The starting design was an 82-residue minibinder that sat against a bacterial thioesterase family protein, pairing one of its strands with a target strand and laying its helices over a neighboring target helix.

Target sequence: MPPVFATAFMVGFIEWACIEALRPFLGSHERTVGTHVDVSHVAATPVGMTVTADVELVAVEGRKLRFKVSCSDENGLIGEGFHERAIIDHERFMARVLAKSGQTGSSPQ

Starting design: QFDLSLEILNAPKASSMKDLKGLVARATVSMDNYAEAAREAKEETGDSSEEAALRKFFQKMPEASGNNPEFKDFMDSFFASQ

Here is the predicted structure of the unmutated complex.
């Protein structure tokens, strides 16, 4: 796997892990959006192995969330760093987006 | 089978998001799922590239987790930037 796709795999898996970890603690109208990714060290993991992502919420400042993250496989560490997310109210966020486009009052499902 | 799981290892007592510091989770995924996604992408579109395999793999992750719309938004943004 070329380095760019190994990195993309790891970032996507870390994003998924952070999203799923937060899910039980968010209200039904709350979502998160990724705002920053700073993850380094990348190695490919062969078929037959398992990748593990460990994520820890290390800072909460208002609606901003900072995760310390790492990924490893059976041969050891394949990546680590930090990931930031912001809590949004989905309906309010979508209303702001539509107001910028010249449309108002929409609440997408 | 798509072998994807997440376990909460530490859950702070949290009545609000400001108290959630210290939440720890661990996720696992089998790379056999990536190989299967690569085969499916090739069968559906004829595209055997690693981008096609990765895109299909990420699409399958929300299905395994019950249609996660936040992760779909991540995928759409990421692949638009490639």
């Amino acid at each position: 796997m070329p380095p760019v796709f190994a990195t993309a795999f790891m970032v996507g898996f870390i994003e998924w892990a952070c999203i799923e970890a937060l899910r039980p603690f968010l209200g039904s109208h709350e979502r998160t959006v990724g705002t920053h990714v700073d993850v380094s060290h990348v190695a490919a993991t062969p078929v037959g192995m398992t990748v593990t992502a460990d994520v820890e919420l290390v800072a909460v400042e208002g609606r901003k969330l900072r995760f310390k993250v790492s990924c490893s496989d059976e041969n050891g560490l394949i990546g680590e760093g930090f990931h930031e997310r912001a809590i949004i109210d989905h309906e309010r966020f979508m209303a702001r987006v539509l107001a910028k486009s010249g449309q108002t009052g929409s609440s997408p499902q | 089978q798509f072998d994807l799981s997440l376990e909460i290892l530490n859950a702070p007592k949290a009545s609000s998001m400001k108290d959630l510091k210290g939440l720890v989770a661990r996720a696992t995924v089998s790379m056999d799922n990536y190989a299967e996604a690569a085969r499916e992408a090739k069968e559906e579109t004829g595209d055997s590239s690693e981008e096609a395999a990765l895109r299909k793999f990420f699409q399958k992750m929300p299905e395994a987790s019950g249609n996660n719309p936040e992760f779909k938004d991540f995928m759409d943004s990421f692949f638009a930037s490639q």

All structures and effects described here are model predictions, and none has been tested in an experiment.

The binder's second strand, Gly22 to Val29, made backbone hydrogen bonds with target Leu57, Val55, Ala53 and Val51. Its helices covered a largely hydrophobic surface around target Phe9, Phe13 and Trp16, while a loop reached over to target Phe25. Each mutant was compared with the reference, meaning the best design so far, beginning with this one. Mutation names always refer to the binder.

Carrying S5A/A27L/E51T, the binder formed a weaker predicted interaction than the reference. Binder Ala27 had nestled against target Phe13 and Trp16. Leucine kept the strand pairing but traded Trp16 for target Ala17, and the binder's Leu4 and Leu6 also lost that tryptophan, which may reflect crowding. In the binder's second helix, Thr51 gave up target Phe5, while S5A removed only a glancing contact.

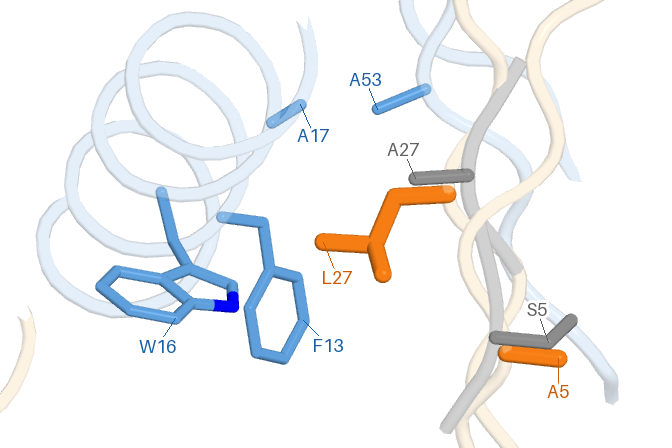
A27L and S5A near target Phe13, Trp16, Ala17 and Ala53, with old side chains in gray, new ones in orange and target residues in blue. Throughout, dashed lines are the polar contacts of just the one model drawn; only those that persist from model to model count as bonds in the text.

Against the target, K21W/L54A/F58W made for a worse predicted binder. In the binder's second helix, Trp58 added contacts with target Phe13 and Trp16, but the small Ala54 lost target Ala8, and binder Glu50 came away from target Pro2 and Phe5. The loop tryptophan touched target Val58, as lysine had. Shifting bulk along the helix may have disturbed how it sat.

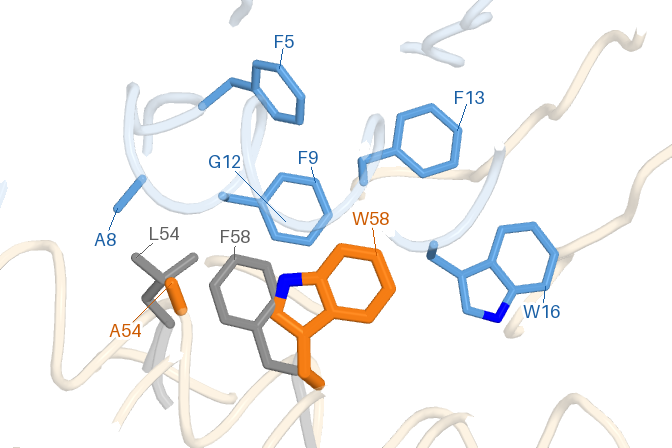
F58W and L54A beside target Ala8, Phe9, Gly12, Phe13 and Trp16.

Benchmarked against the reference, the V29M/S65Q/P69E mutant ranked lower for predicted binding. Methionine at binder strand position 29 reached beyond target Phe13 to Phe5 and Phe9, and binder Glu69 met target His90. However, binder Ser65 had both rested on target Trp16 and hydrogen bonded to it, and glutamine did neither. That spot may need a short polar side chain.

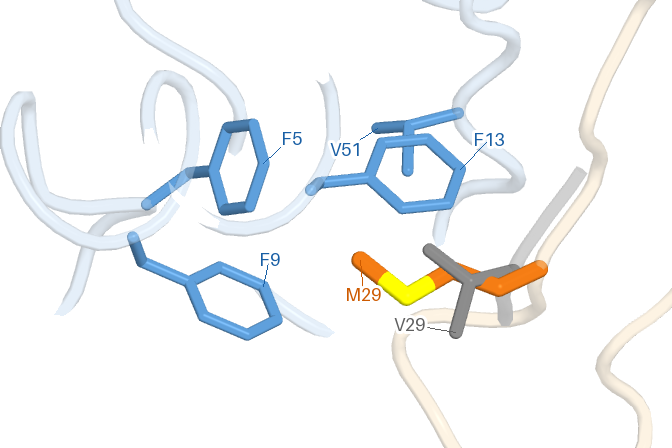
V29M among target Phe5, Phe9, Phe13 and Val51.

Where K18Q/L23Y/D32T was introduced, the modelled affinity slipped. Binder Tyr23 retained leucine's strand contacts and added a hydrogen bond to the backbone of target Ala21, while binder Gln18 made one to target Gly62. In the binder's first helix, though, Thr32 lost aspartate's bond to the backbone of target Gly48. New hydrogen bonds do not always pay, since polar groups must shed water to form them.

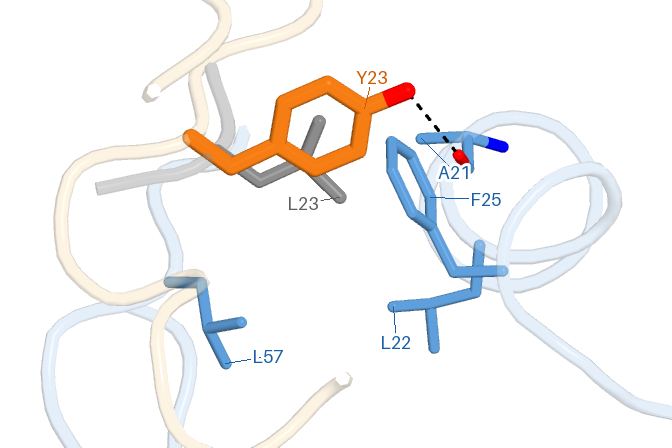
L23Y with target Ala21, Leu22, Phe25 and Leu57.

Think of A11L/E51K/M75I as a predicted upgrade to binding. This mutant became the reference, with all three mutations carried forward. At binder loop position 11, leucine met target Phe25 as alanine had, but offered the ring more hydrophobic surface, and binder Met17 gained target Leu22. Binder Lys51 lacked glutamate's contact with target Phe5, and position 75 had no lasting target contact before or after. Better loop packing is a plausible cause, although no mutation was tested alone.

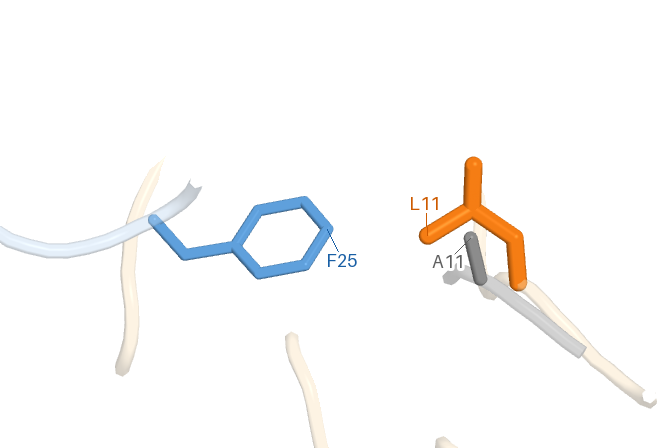
A11L next to target Phe25.

With A25S/E50R/S65L, the binder formed a far weaker computed interaction than the new reference. Serine at binder position 25 preserved the backbone pairing with target Val55. In the binder's second helix, Arg50 lost glutamate's packing against target Pro2 and Phe5, and Leu65 lost hold of target Trp16. Like the earlier glutamine, leucine did not reproduce serine's hydrogen bond, and its side chain has no group that could.

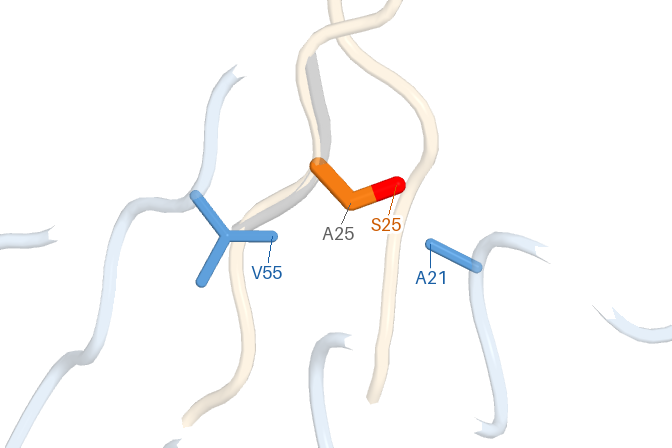
A25S with target Ala21 and Val55.

The I8L/D32E/L54F mutations made for a much worse binder in the predictions. Leu8, in the binder's first strand, added target Phe25, but binder Glu32 lost the hydrogen bond to target Gly48. Glutamate has the same charge as aspartate, so that bond probably depends on side-chain length. Binder Phe54 kept target Phe9 but lost Ala8, and binder Glu50 again left target Pro2 and Phe5.

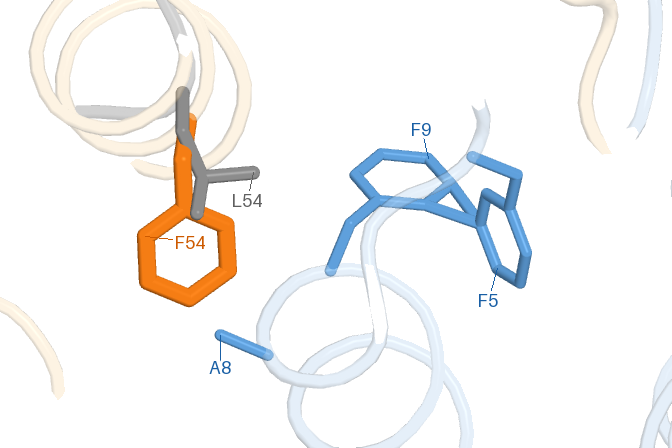
L54F near target Phe5, Ala8 and Phe9.

Set against the reference, L20F/L54F/P69V ranked far lower for predicted binding. Binder Phe54 reached target Phe5 this time but still missed Ala8. In the binder's loop, Phe20 lost target Leu57 and Met17 lost target Phe25 and Leu26, perhaps because the new ring displaced its neighbors. In the binder's third helix, Val69 gave up proline's contact with target Arg31, and binder Asp73 lost its salt bridge to the same arginine.

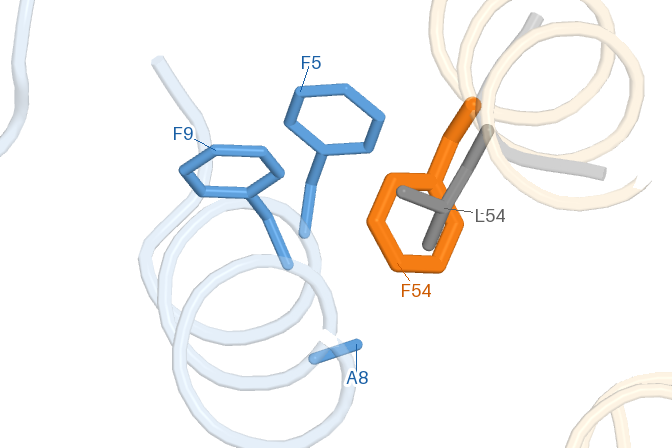
L54F in this mutant, with target Phe5, Ala8 and Phe9.

When I8V/R26P/E70D was introduced, predicted affinity fell sharply. The binder could not be placed with confidence, so its new contacts are unknown. Previously, binder Ile8 had touched target Ala21, binder Arg26 had formed a salt bridge with target Asp54, and binder Glu70 had hydrogen bonded to the backbone of target Thr32. Proline is a reasonable suspect, since it lacks a backbone NH and tends to distort strands, but the two shortened side chains could also have contributed.

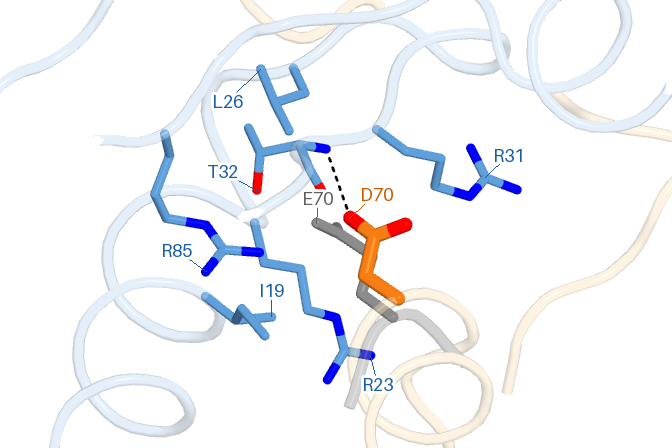
E70D with target Ile19, Arg31 and Thr32.

L11S/V29M/D32S amounted to a large downgrade in computed binding. Binder Ser11 only grazed target Phe25, giving up leucine's hydrophobic cover, and binder Ser32 did not maintain the hydrogen bond to target Gly48. Binder Ala35 also lost target Val47. Methionine at binder position 29 kept valine's contacts and added packing against target Val51, which apparently could not offset the losses.

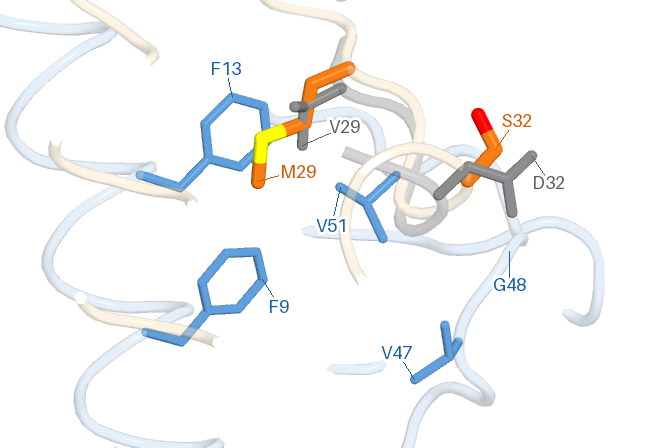
V29M and D32S with target Phe9, Phe13, Val47, Gly48 and Val51.

Bearing V24H/A35M/E70L, the binder was predicted to hold the target more weakly than the reference did. Binder His24 gained a hydrogen bond to target Asp54, and binder Met35 reached target Pro3. Leucine at binder position 70 stayed against target Arg31 but lost both target Ile19 and the bond to Thr32, which a hydrocarbon side chain cannot make. The hydrogen bond between binder Ser65 and target Trp16 disappeared too, and these losses may have outweighed the gains.

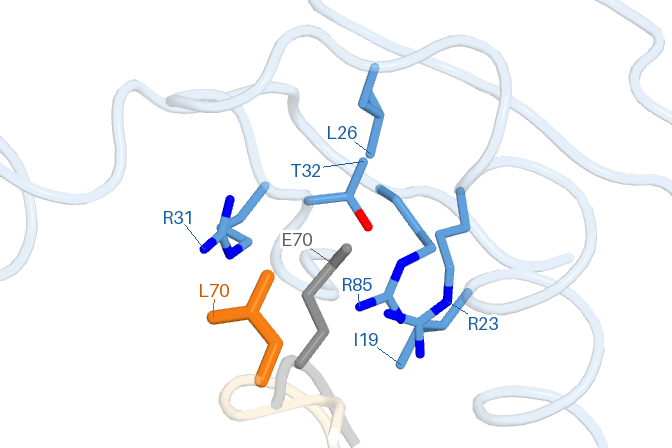
E70L near target Ile19, Arg31 and Thr32.

Against this target, M17A/Q59E/P62N made for a better predicted binder, and all three mutations passed into the new reference. Binder Met17 had lain across target Leu22, Phe25, Leu26, Leu65 and Ile87. Alanine surrendered that packing, but its backbone hydrogen bonded to the backbone of target Phe25, suggesting that a small side chain let the loop settle differently. Binder positions 59 and 62, in the second helix, had no persistent target contact before or after, though they may have helped indirectly.

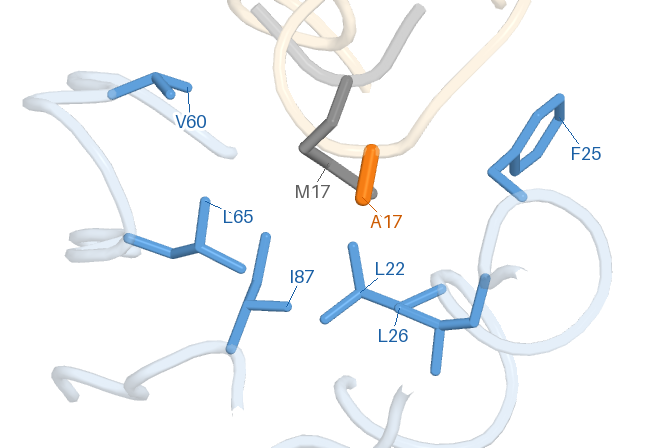
M17A among target Leu22, Phe25, Leu26, Leu65 and Ile87.

Compared with that reference, the L23H/F57E/P69E mutant ranked much lower for modelled binding. Binder Leu23 had touched target Ala21 and paired its backbone with target Leu57, and histidine lost both interactions. Binder Glu57 still met target Phe9, but put a charge where an aromatic ring had been, while binder Glu69 only brushed target Arg31. Polar groups on hydrophobic surfaces and a loosened strand probably both cost something.

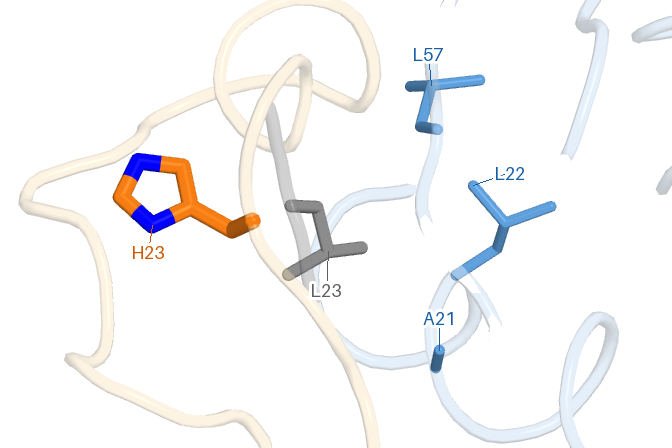
L23H beside target Ala21, Leu22 and Leu57.

With L6W/S16V/E70M in place, the expected affinity dropped. In the binder's first strand, Trp6 kept target Trp16 and Glu20 but lost leucine's contacts with target Ala17 and Ala21. Binder Met70 lay against the same residues as glutamate, without the hydrogen bonds to target Thr32. Binder Val16 made no stable contact, and its neighbor Ala17 lost the backbone bond to target Phe25, hinting that this loop arrangement is easily upset.

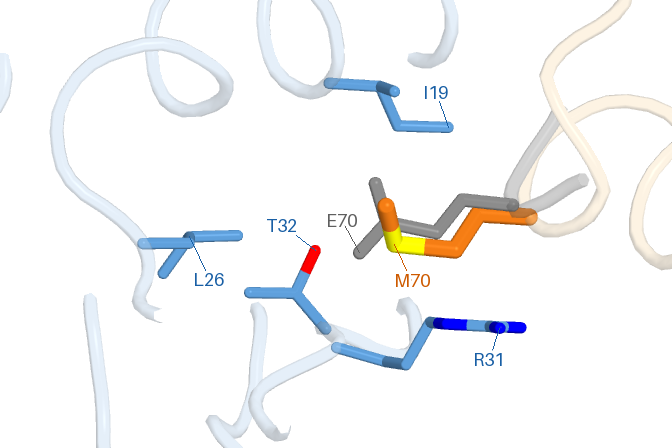
E70M with target Ile19, Leu26, Arg31 and Thr32.

Count A17V/P69D/F71K as a downgrade to predicted binding. Valine at binder position 17 regained target Leu65 and Ile87 but lacked the backbone bond to target Phe25. Binder Asp69 and Lys71 formed salt bridges with target Arg31 and Glu20, respectively. Those bridges may have been poor compensation for losing binder Phe71, whose ring had covered target Gly12, Trp16 and Ile19.

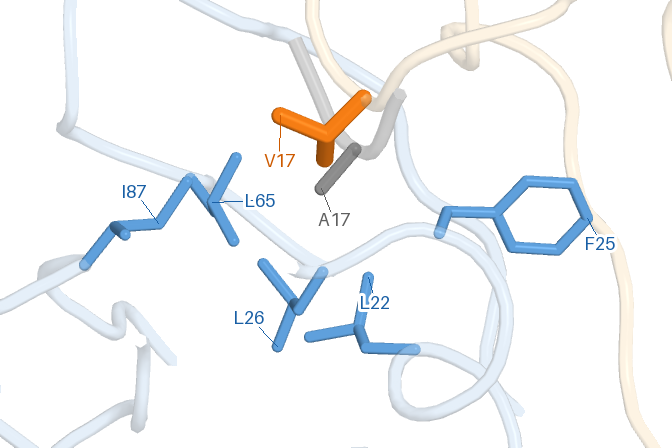
A17V near target Phe25, Leu65 and Ile87.

Carrying A14V/M61Q/N68S, the binder made a weaker modelled interaction than the reference. Met61, in the binder's second helix, had spanned target Phe13 and Trp16, whereas glutamine touched only the tryptophan. Its polar amide is probably less suited to those rings. In the binder's loops, Ser68 gained a hydrogen bond to target Arg23, and Val14 lost a faint contact with target Phe25.

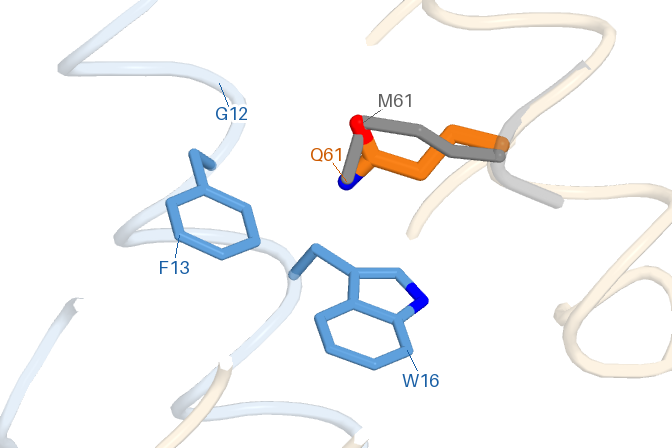
M61Q beside target Gly12, Phe13 and Trp16.

The best design overall combined A11L/E51K/M75I with M17A/Q59E/P62N. It was predicted to bind far better than the starting design, with a confidently modelled interface in which binder Lys51 did touch target Phe5.

Final design: QFDLSLEILNLPKASSAKDLKGLVARATVSMDNYAEAAREAKEETGDSSEKAALRKFFEKMNEASGNNPEFKDFIDSFFASQ

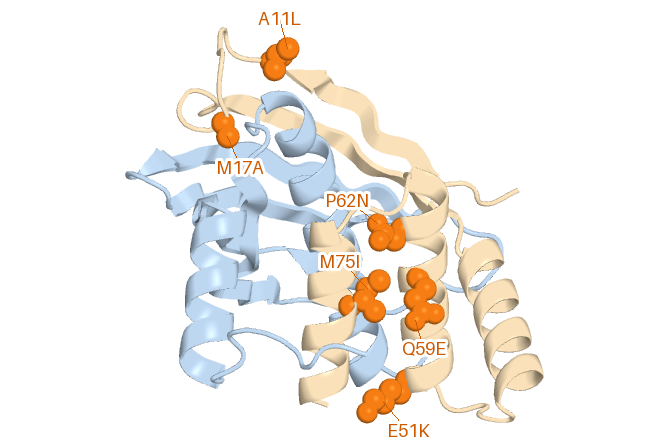
The whole final complex, with the target in pale blue, the binder in pale orange and side chains that differ from the start as orange spheres.

For this target, the predictions favor a binder with an intact strand from positions 22 to 29, paired with the target's Val51 to Leu57 stretch. They also favor hydrophobic cover for the target helix bearing Phe9, Phe13 and Trp16, supplied by binder Leu6, Val29, Met31, Leu54, Phe57, Phe58, Met61 and Phe71, with a small alanine at 27. Near target Phe25, the preferred binder loop had leucine at 11 and alanine at 17. The polar binder residues to keep are Asp32, Ser65 and Glu70, which hydrogen bonded to target Gly48, Trp16 and Thr32, respectively.

Because mutations came in groups, each single-position preference is an inference. Taken together, the predictions argue against proline in the pairing strand, polar replacements at binder positions 11, 23, 57, 61 and 71, and resizing hydrophobic side chains that already fit the target helix. They favor preserving that packing and the existing side-chain hydrogen bonds over trading them for new polar contacts elsewhere.